# Side-chain substitutions in a minibinder against an Alistipes BACON domain-containing protein

The target is a BACON domain-containing protein from Alistipes.

Target sequence: MKKQLLFIAVLLCACLAGSCKDDDPAAPDSLYMHSTSGTVEAAAGTQSVTIYTTCGWKATGDDWITIEPLSGGEKGIFAVHLSFGANDTGALRTGRVVFEAGTYSETYTLTQKAQ

Starting binder sequence: SEEEEEEEDPPEVRRLIRDLKKHLREQIKKAAAKGADEEVEEYRRAFPSIKRRIRERAAAARAG

In silico complex, binder last:
Amino acid sequence: MKKQLLFIAVLLCACLAGSCKDDDPAAPDSLYMHSTSGTVEAAAGTQSVTIYTTCGWKATGDDWITIEPLSGGEKGIFAVHLSFGANDTGALRTGRVVFEAGTYSETYTLTQKAQ
Amino acid sequence: SEEEEEEEDPPEVRRLIRDLKKHLREQIKKAAAKGADEEVEEYRRAFPSIKRRIRERAAAARAG
Repeated sequence: MKKQLLFIAVLLCACLAGSCKDDDPAAPDSLYMHSTSGTVEAAAGTQSVTIYTTCGWKATGDDWITIEPLSGGEKGIFAVHLSFGANDTGALRTGRVVFEAGTYSETYTLTQKAQ
Repeated sequence: SEEEEEEEDPPEVRRLIRDLKKHLREQIKKAAAKGADEEVEEYRRAFPSIKRRIRERAAAARAG
């Protein structure tokens, strides 16, 4: 085993509890999206939005878009499902889903075709 | 570009890509165990695009 590499990689300073979390170090609060927009057919359906986050996050969006899950508590990869009913408005409609991770935010634009 | 993928990324970018790979591998394994082939393919497509966005944002931060 390469104990020197493990010793360095263990991040012993990160084990110091309490006082270091105010330090604002290393990884900024952030979120990255696989895609920032999508177009779906007029029929009711779902659309998946894949995000990578470095911290907890939440999502909010237009009333016609149901978002599941609305939040996540830790960093990771998440498949966020957008559900919508059939577009009975007679015209193409565009909605937004805003993802927030700490102070960072980014918007996904969902466009649903008309019937 | 593909040629830039062979160059060493900055340390912060390397950490993010390593963490991204770890989480993607875990999610792909879970989806494959459920037989969710479309979900597996979605995760596979997400890796290069999210990696690119990590690199682009880091480059923009250094430039400006």

All structures and binding changes described here come from computational prediction, not from measurement.

## 1. R45S

R45S, in binder helix 3, is expected to leave binding about as it is. The arginine only grazes target H34, whereas serine hydrogen-bonds to it. Elsewhere, binder R15 and R53 gain contacts, while binder H23 loses its packing against target K75. These changes bring no clear net benefit, and the starting sequence remains the working design.

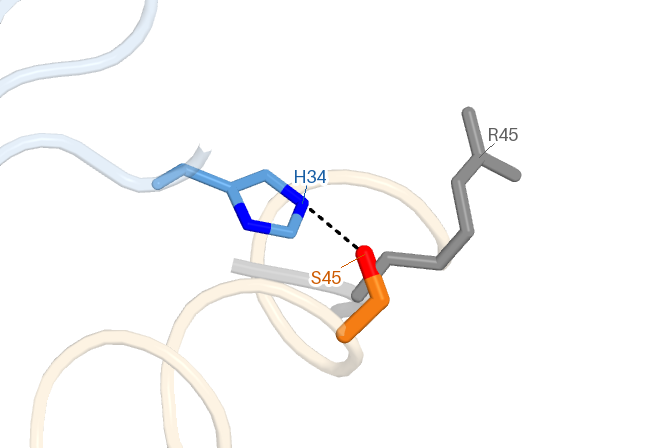
R45S beside target H34, with the old side chain in gray, the new one in orange and the target in blue. These views use one predicted model apiece and draw its polar contacts as dashes; the text follows the consensus of the predictions, so the two can differ.

## 2. R57W

In the modelled complex, R57W in helix 3 is a strongly affinity-reducing change. The arginine hydrogen-bonds to target S30, Y104 and the L31 backbone, lies against Y32 and Y104, and forms a salt bridge with E106. With tryptophan, the binder cannot be placed reliably. A rigid, uncharged ring probably cannot serve so many polar partners.

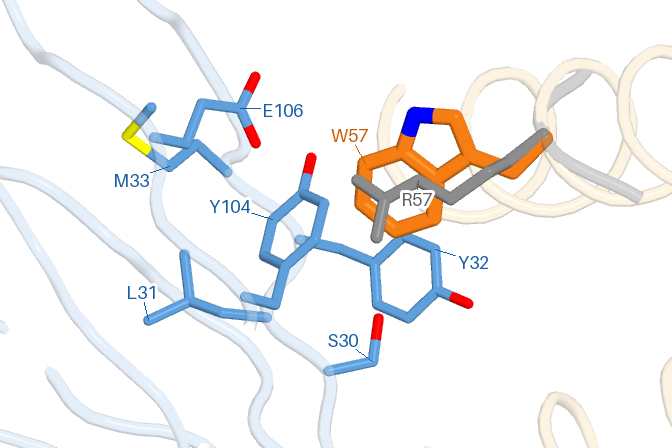
R57W overlaid on the working design's pose, with target S30, L31, Y32, M33, Y104 and E106.

## 3. R57M

With R57M applied, predicted binding is greatly reduced. Methionine still rests against target Y32 and Y104, but makes none of arginine's polar contacts. Hydrogen bonds from binder D19 to target Y52 and from binder R53 to the target M33 backbone also disappear, although the binder L16 backbone gains one to target Y52. Nonpolar contact alone appears insufficient at position 57.

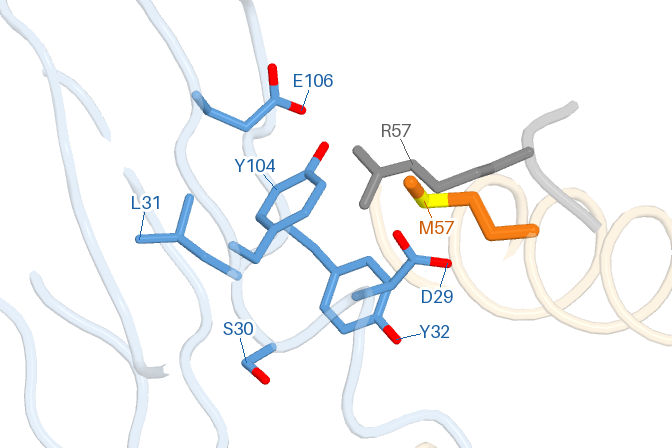
R57M with target D29, S30, L31, Y32, Y104 and E106.

## 4. L16F

As a mutant of the working design, L16F is predicted to be a weaker binder. The helix 2 leucine lies against target Y52. Phenylalanine leans instead on target P28 and T54, and its backbone hydrogen-bonds to Y52, while binder D19 loses its own bond to that tyrosine. The rearrangement may cost more than a new salt bridge between binder R15 and target D24 returns.

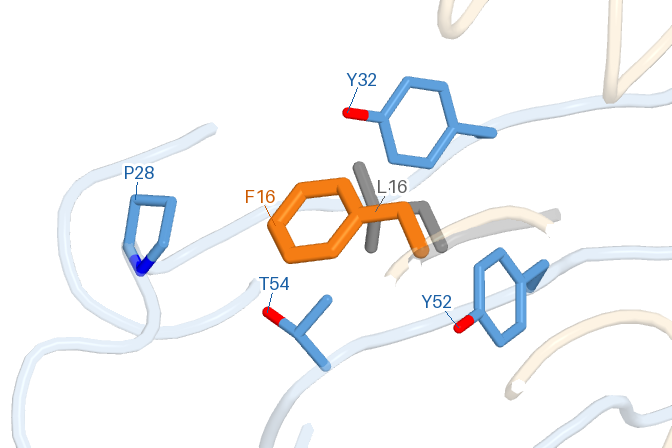
L16F with target P28, Y32, Y52 and T54.

## 5. Q27F

For Q27F in helix 2, the predicted direction of binding is downward. Glutamine only brushes target I77, and phenylalanine finds no lasting contact. So small a difference in contacts does not readily explain the decline.

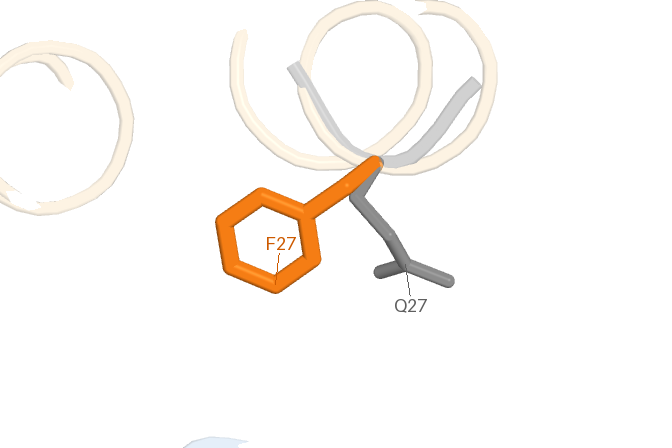
Q27F, with the earlier binder overlaid on the mutant's pose and no target residue near enough to draw.

## 6. D19Y

D19Y, within helix 2, strongly disfavors binding in the prediction. Aspartate packs against and hydrogen-bonds to target Y52, and pairs its negative charge with target K75. Tyrosine merely skims these residues and target D23 and D24. A new bond from the binder L16 backbone to target Y52 apparently cannot make up for losing the short, acidic side chain.

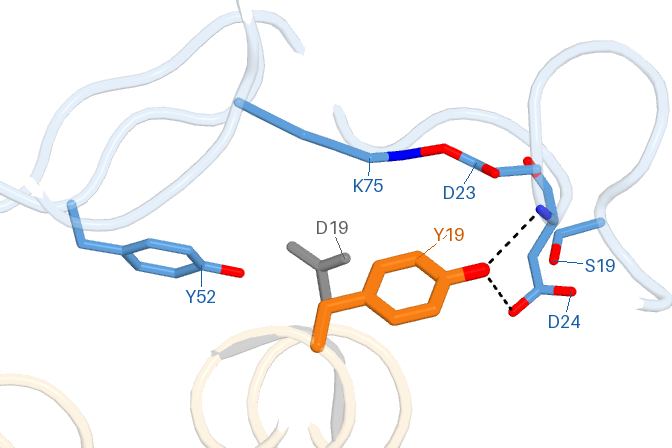
D19Y, with the earlier binder overlaid on the mutant's pose, near target S19, D23, D24, Y52 and K75.

## 7. R57Y

R57Y is expected to weaken binding greatly. Tyrosine keeps the packing against target Y32 and hydrogen-bonds to E106, but gives up the salt bridge and the contacts with target S30, L31 and Y104. Target Y52 again bonds to the binder L16 backbone in place of binder D19. One neutral hydroxyl seems a poor replacement for a charged group with several hydrogen-bond donors.

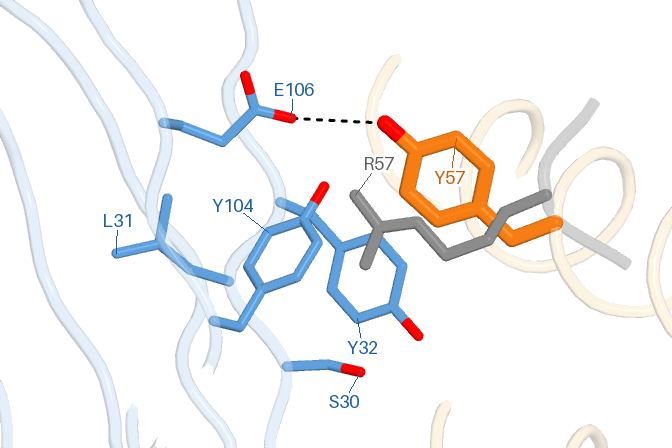
R57Y with target S30, L31, Y32, Y104 and E106.

## 8. I50M

In the computed complex, I50M in helix 3 is an affinity-reducing change. Isoleucine sits against target H34 and Y52, and the longer methionine also reaches M33, T50 and I51. However, binder L16 and I54 lose their packing against target Y52, as does binder H23 against target I77. The extra reach may unsettle the fit of neighboring side chains.

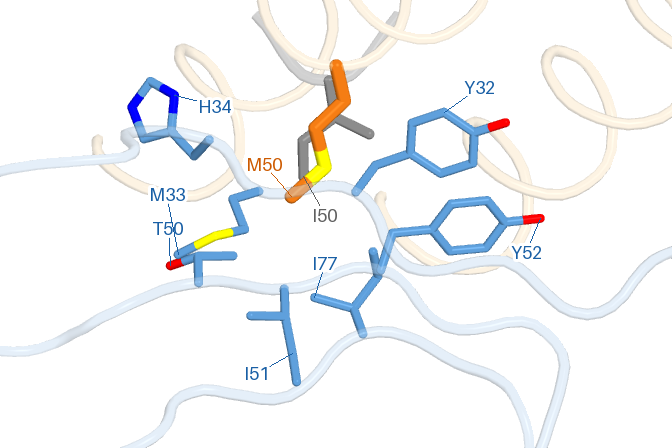
I50M with target Y32, M33, H34, T50, I51, Y52 and I77.

## 9. I54R

With I54R applied in helix 3, modelled binding is sharply reduced. Isoleucine packs against two target tyrosines, Y32 and Y52, whereas the mutant has no dependable bound arrangement. A long, charged side chain plausibly suits this aromatic patch less well than a compact, nonpolar one.

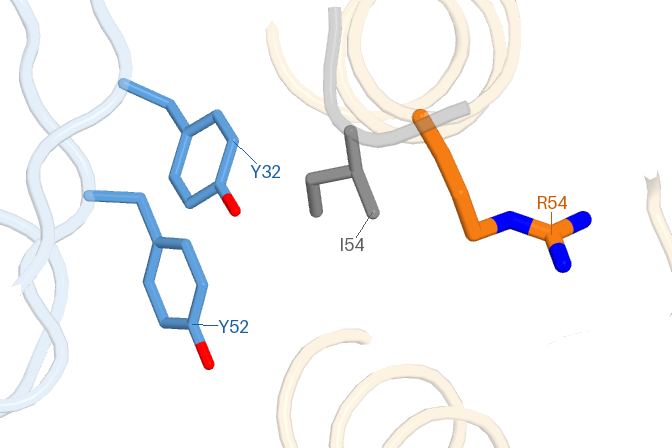
I54R overlaid on the working design's pose, with target Y32 and Y52.

## 10. I54Y

Relative to the working design, I54Y is predicted to be a far weaker binder. Its placement is again uncertain, so nothing can be said to replace isoleucine's contacts with target Y32 and Y52. Tyrosine and arginine are both larger and more polar than isoleucine, and either property could be responsible.

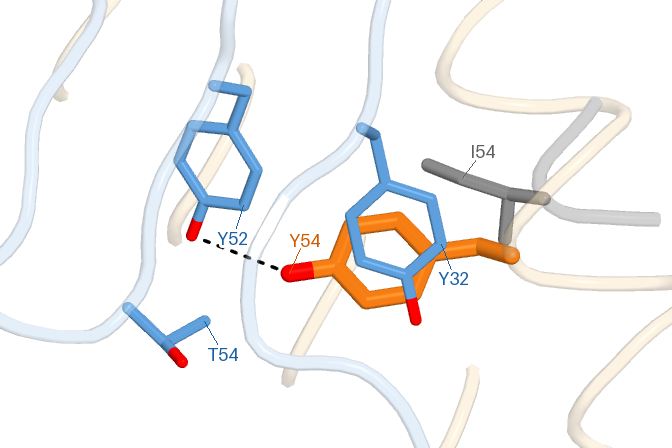
I54Y with target Y32, Y52 and T54.

## 11. R57N

For R57N, computed binding moves steeply downward. Arginine's network shrinks to a glancing contact with target Y32. Binder D19 also loses its hydrogen bond to target Y52 and its salt bridge with K75, while the binder L16 backbone bonds to that tyrosine. Asparagine is polar, but probably lacks the necessary reach and charge.

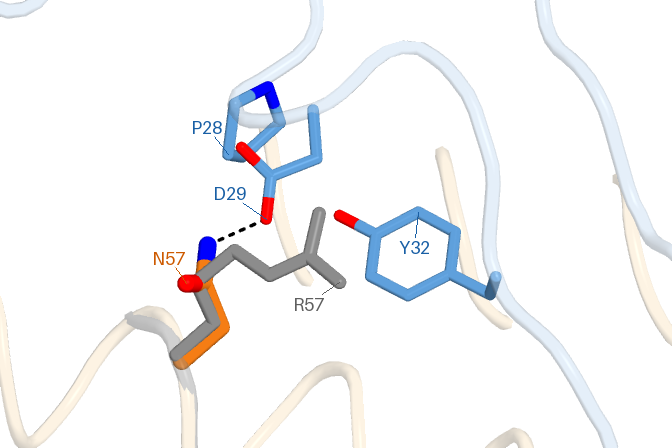
R57N, with the earlier binder overlaid on the mutant's pose, near target P28, D29 and Y32.

## 12. L24S

L24S, within helix 2, is predicted to favor binding. Leucine packs against target I77, which serine scarcely reaches, and binder H23 also loses its packing there. In exchange, binder Q27 hydrogen-bonds to the target I77 backbone, binder E42 meets target S48, and binder Y43 meets target F78. The smaller side chain may let both helices settle better against the target's strands. This mutant becomes the working design.

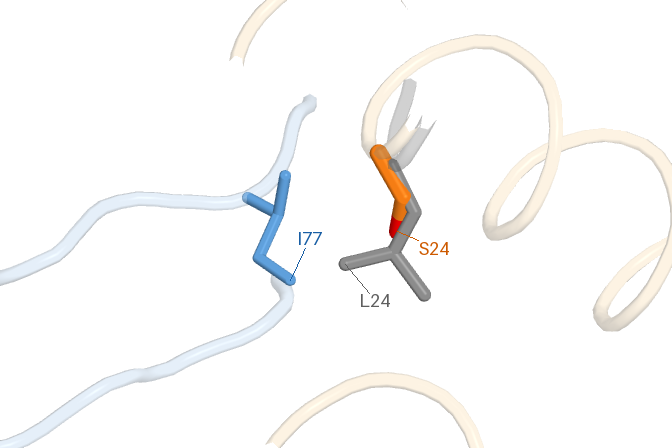
L24S beside target I77.

## 13. R57F

R57F, added to the design carrying L24S, is expected to weaken binding severely. Phenylalanine trades all of arginine's contacts for packing against target P28. Binder D19 loses its hydrogen bond to target Y52 and its packing against Y52 and K75, although the binder L16 backbone gains a bond to the tyrosine. As with the other substitutions here, the missing charge and hydrogen bonds are the likely cause.

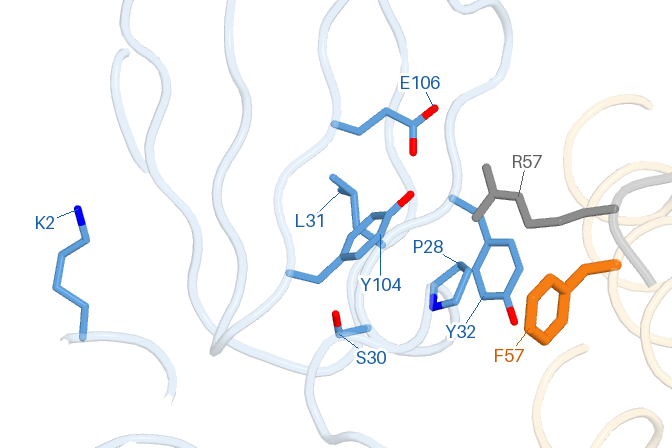
R57F with target K2, P28, S30, L31, Y32, Y104 and E106.

## 14. R45S

In the modelled complex that now includes L24S, R45S is roughly affinity-neutral. Both arginine and serine make only marginal contact with target H34, suggesting that this position contributes little. The substitution is not kept.

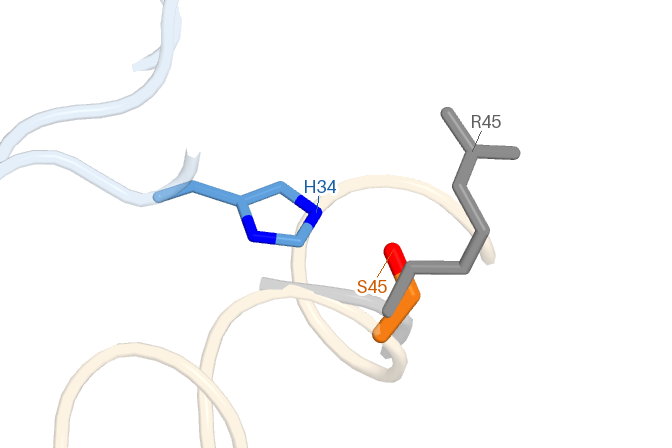
R45S beside target H34.

## 15. I54R

With I54R applied alongside L24S, predicted binding is greatly reduced. The packing of isoleucine against target Y32 and Y52 once more gives way to a complex that cannot be modelled with confidence. The change in helix 2 does not appear to make arginine acceptable here.

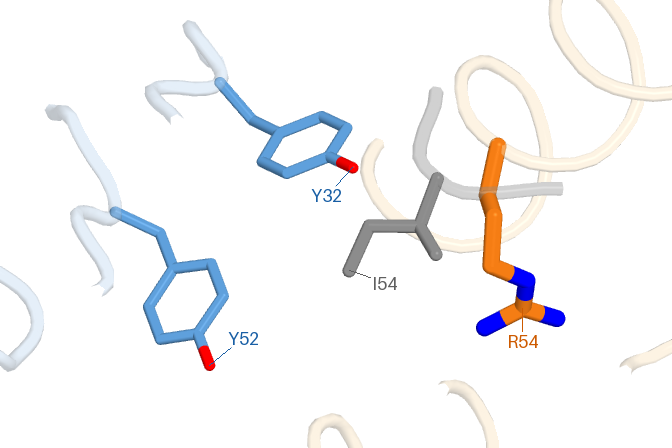
I54R superimposed on the working design's pose, beside target Y32 and Y52.

## 16. E7R

As a mutant of the working design, E7R is predicted to be a stronger binder. Neither side chain at this helix 1 position holds a contact with the target, and binder E42 loses its packing against target S48. The contacts do not explain the gain, although reversing a charge could act through long-range electrostatics or the binder's own fold. E7R joins L24S in the working design.

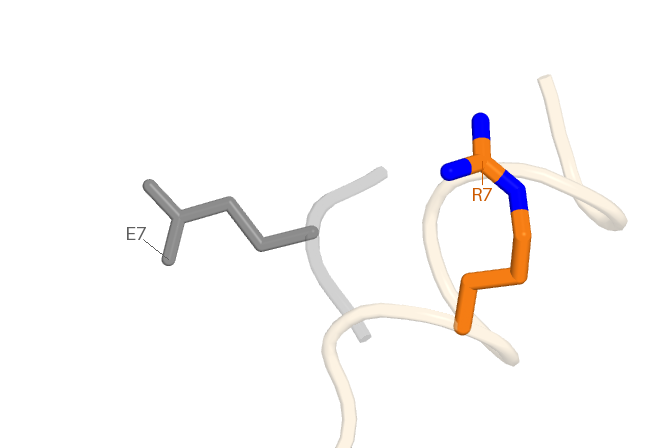
E7R, with the earlier binder overlaid on the mutant's pose and no target residue near enough to draw.

## 17. Q27N

For Q27N, the predicted direction of binding is downward. Asparagine, one methylene shorter, keeps glutamine's hydrogen bond to the target I77 backbone but no longer packs against that residue. Binder Y43 loses its packing against target T50 and F78 and its bond to the A79 backbone. Binder L16 gains contact with target Y32 and Y52, and binder L20 with target I77, which suggests a shift to a less favorable seating. Glutamine is retained.

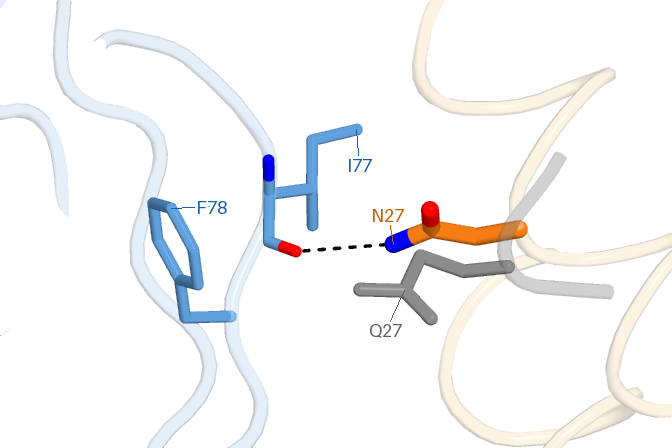
Q27N with target I77 and F78.

## The resulting design

The best design carries E7R and L24S. It is predicted to bind far better than the starting sequence, and its interface is modelled with confidence.

Final binder sequence: SEEEEEREDPPEVRRLIRDLKKHSREQIKKAAAKGADEEVEEYRRAFPSIKRRIRERAAAARAG

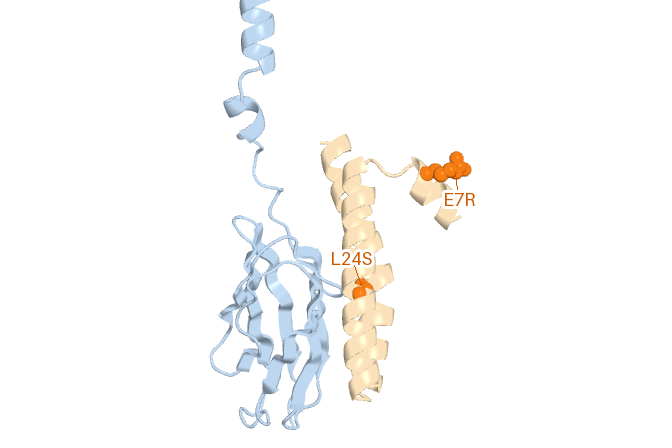
The whole final complex, with the target in pale blue, the binder in pale orange and the substituted side chains R7 and S24 as orange spheres.

## What the target asks of a binder

The predictions favor a nonpolar center flanked by specific polar contacts. On binder helix 3, compact, branched I50 and I54 rest against target Y52 and its neighbors H34 and Y32. Binder R57 supplies length, positive charge and hydrogen-bond donors for target S30, L31, Y104 and E106. Binder E42, Y43, A46 and S49 extend the interface across target H34, T50 and I77 to A79, although their preferences remain untested.

On binder helix 2, the predictions favor acidic D19 facing target Y52 and K75, a small serine at position 24, and a glutamine at 27 that both bonds to and packs against target I77. Binder L20 and H23 add further packing. Away from the interface, arginine is preferred to glutamate at binder position 7, while peripheral position 45 accepts arginine or serine.

The predictions argue most strongly against replacing binder R57, putting a large polar residue at 54, or exchanging D19 for tyrosine. They also disfavor phenylalanine at 16 or 27, asparagine at 27 and methionine at 50. A side chain that touches more of the target is worth avoiding when it displaces its neighbors' contacts.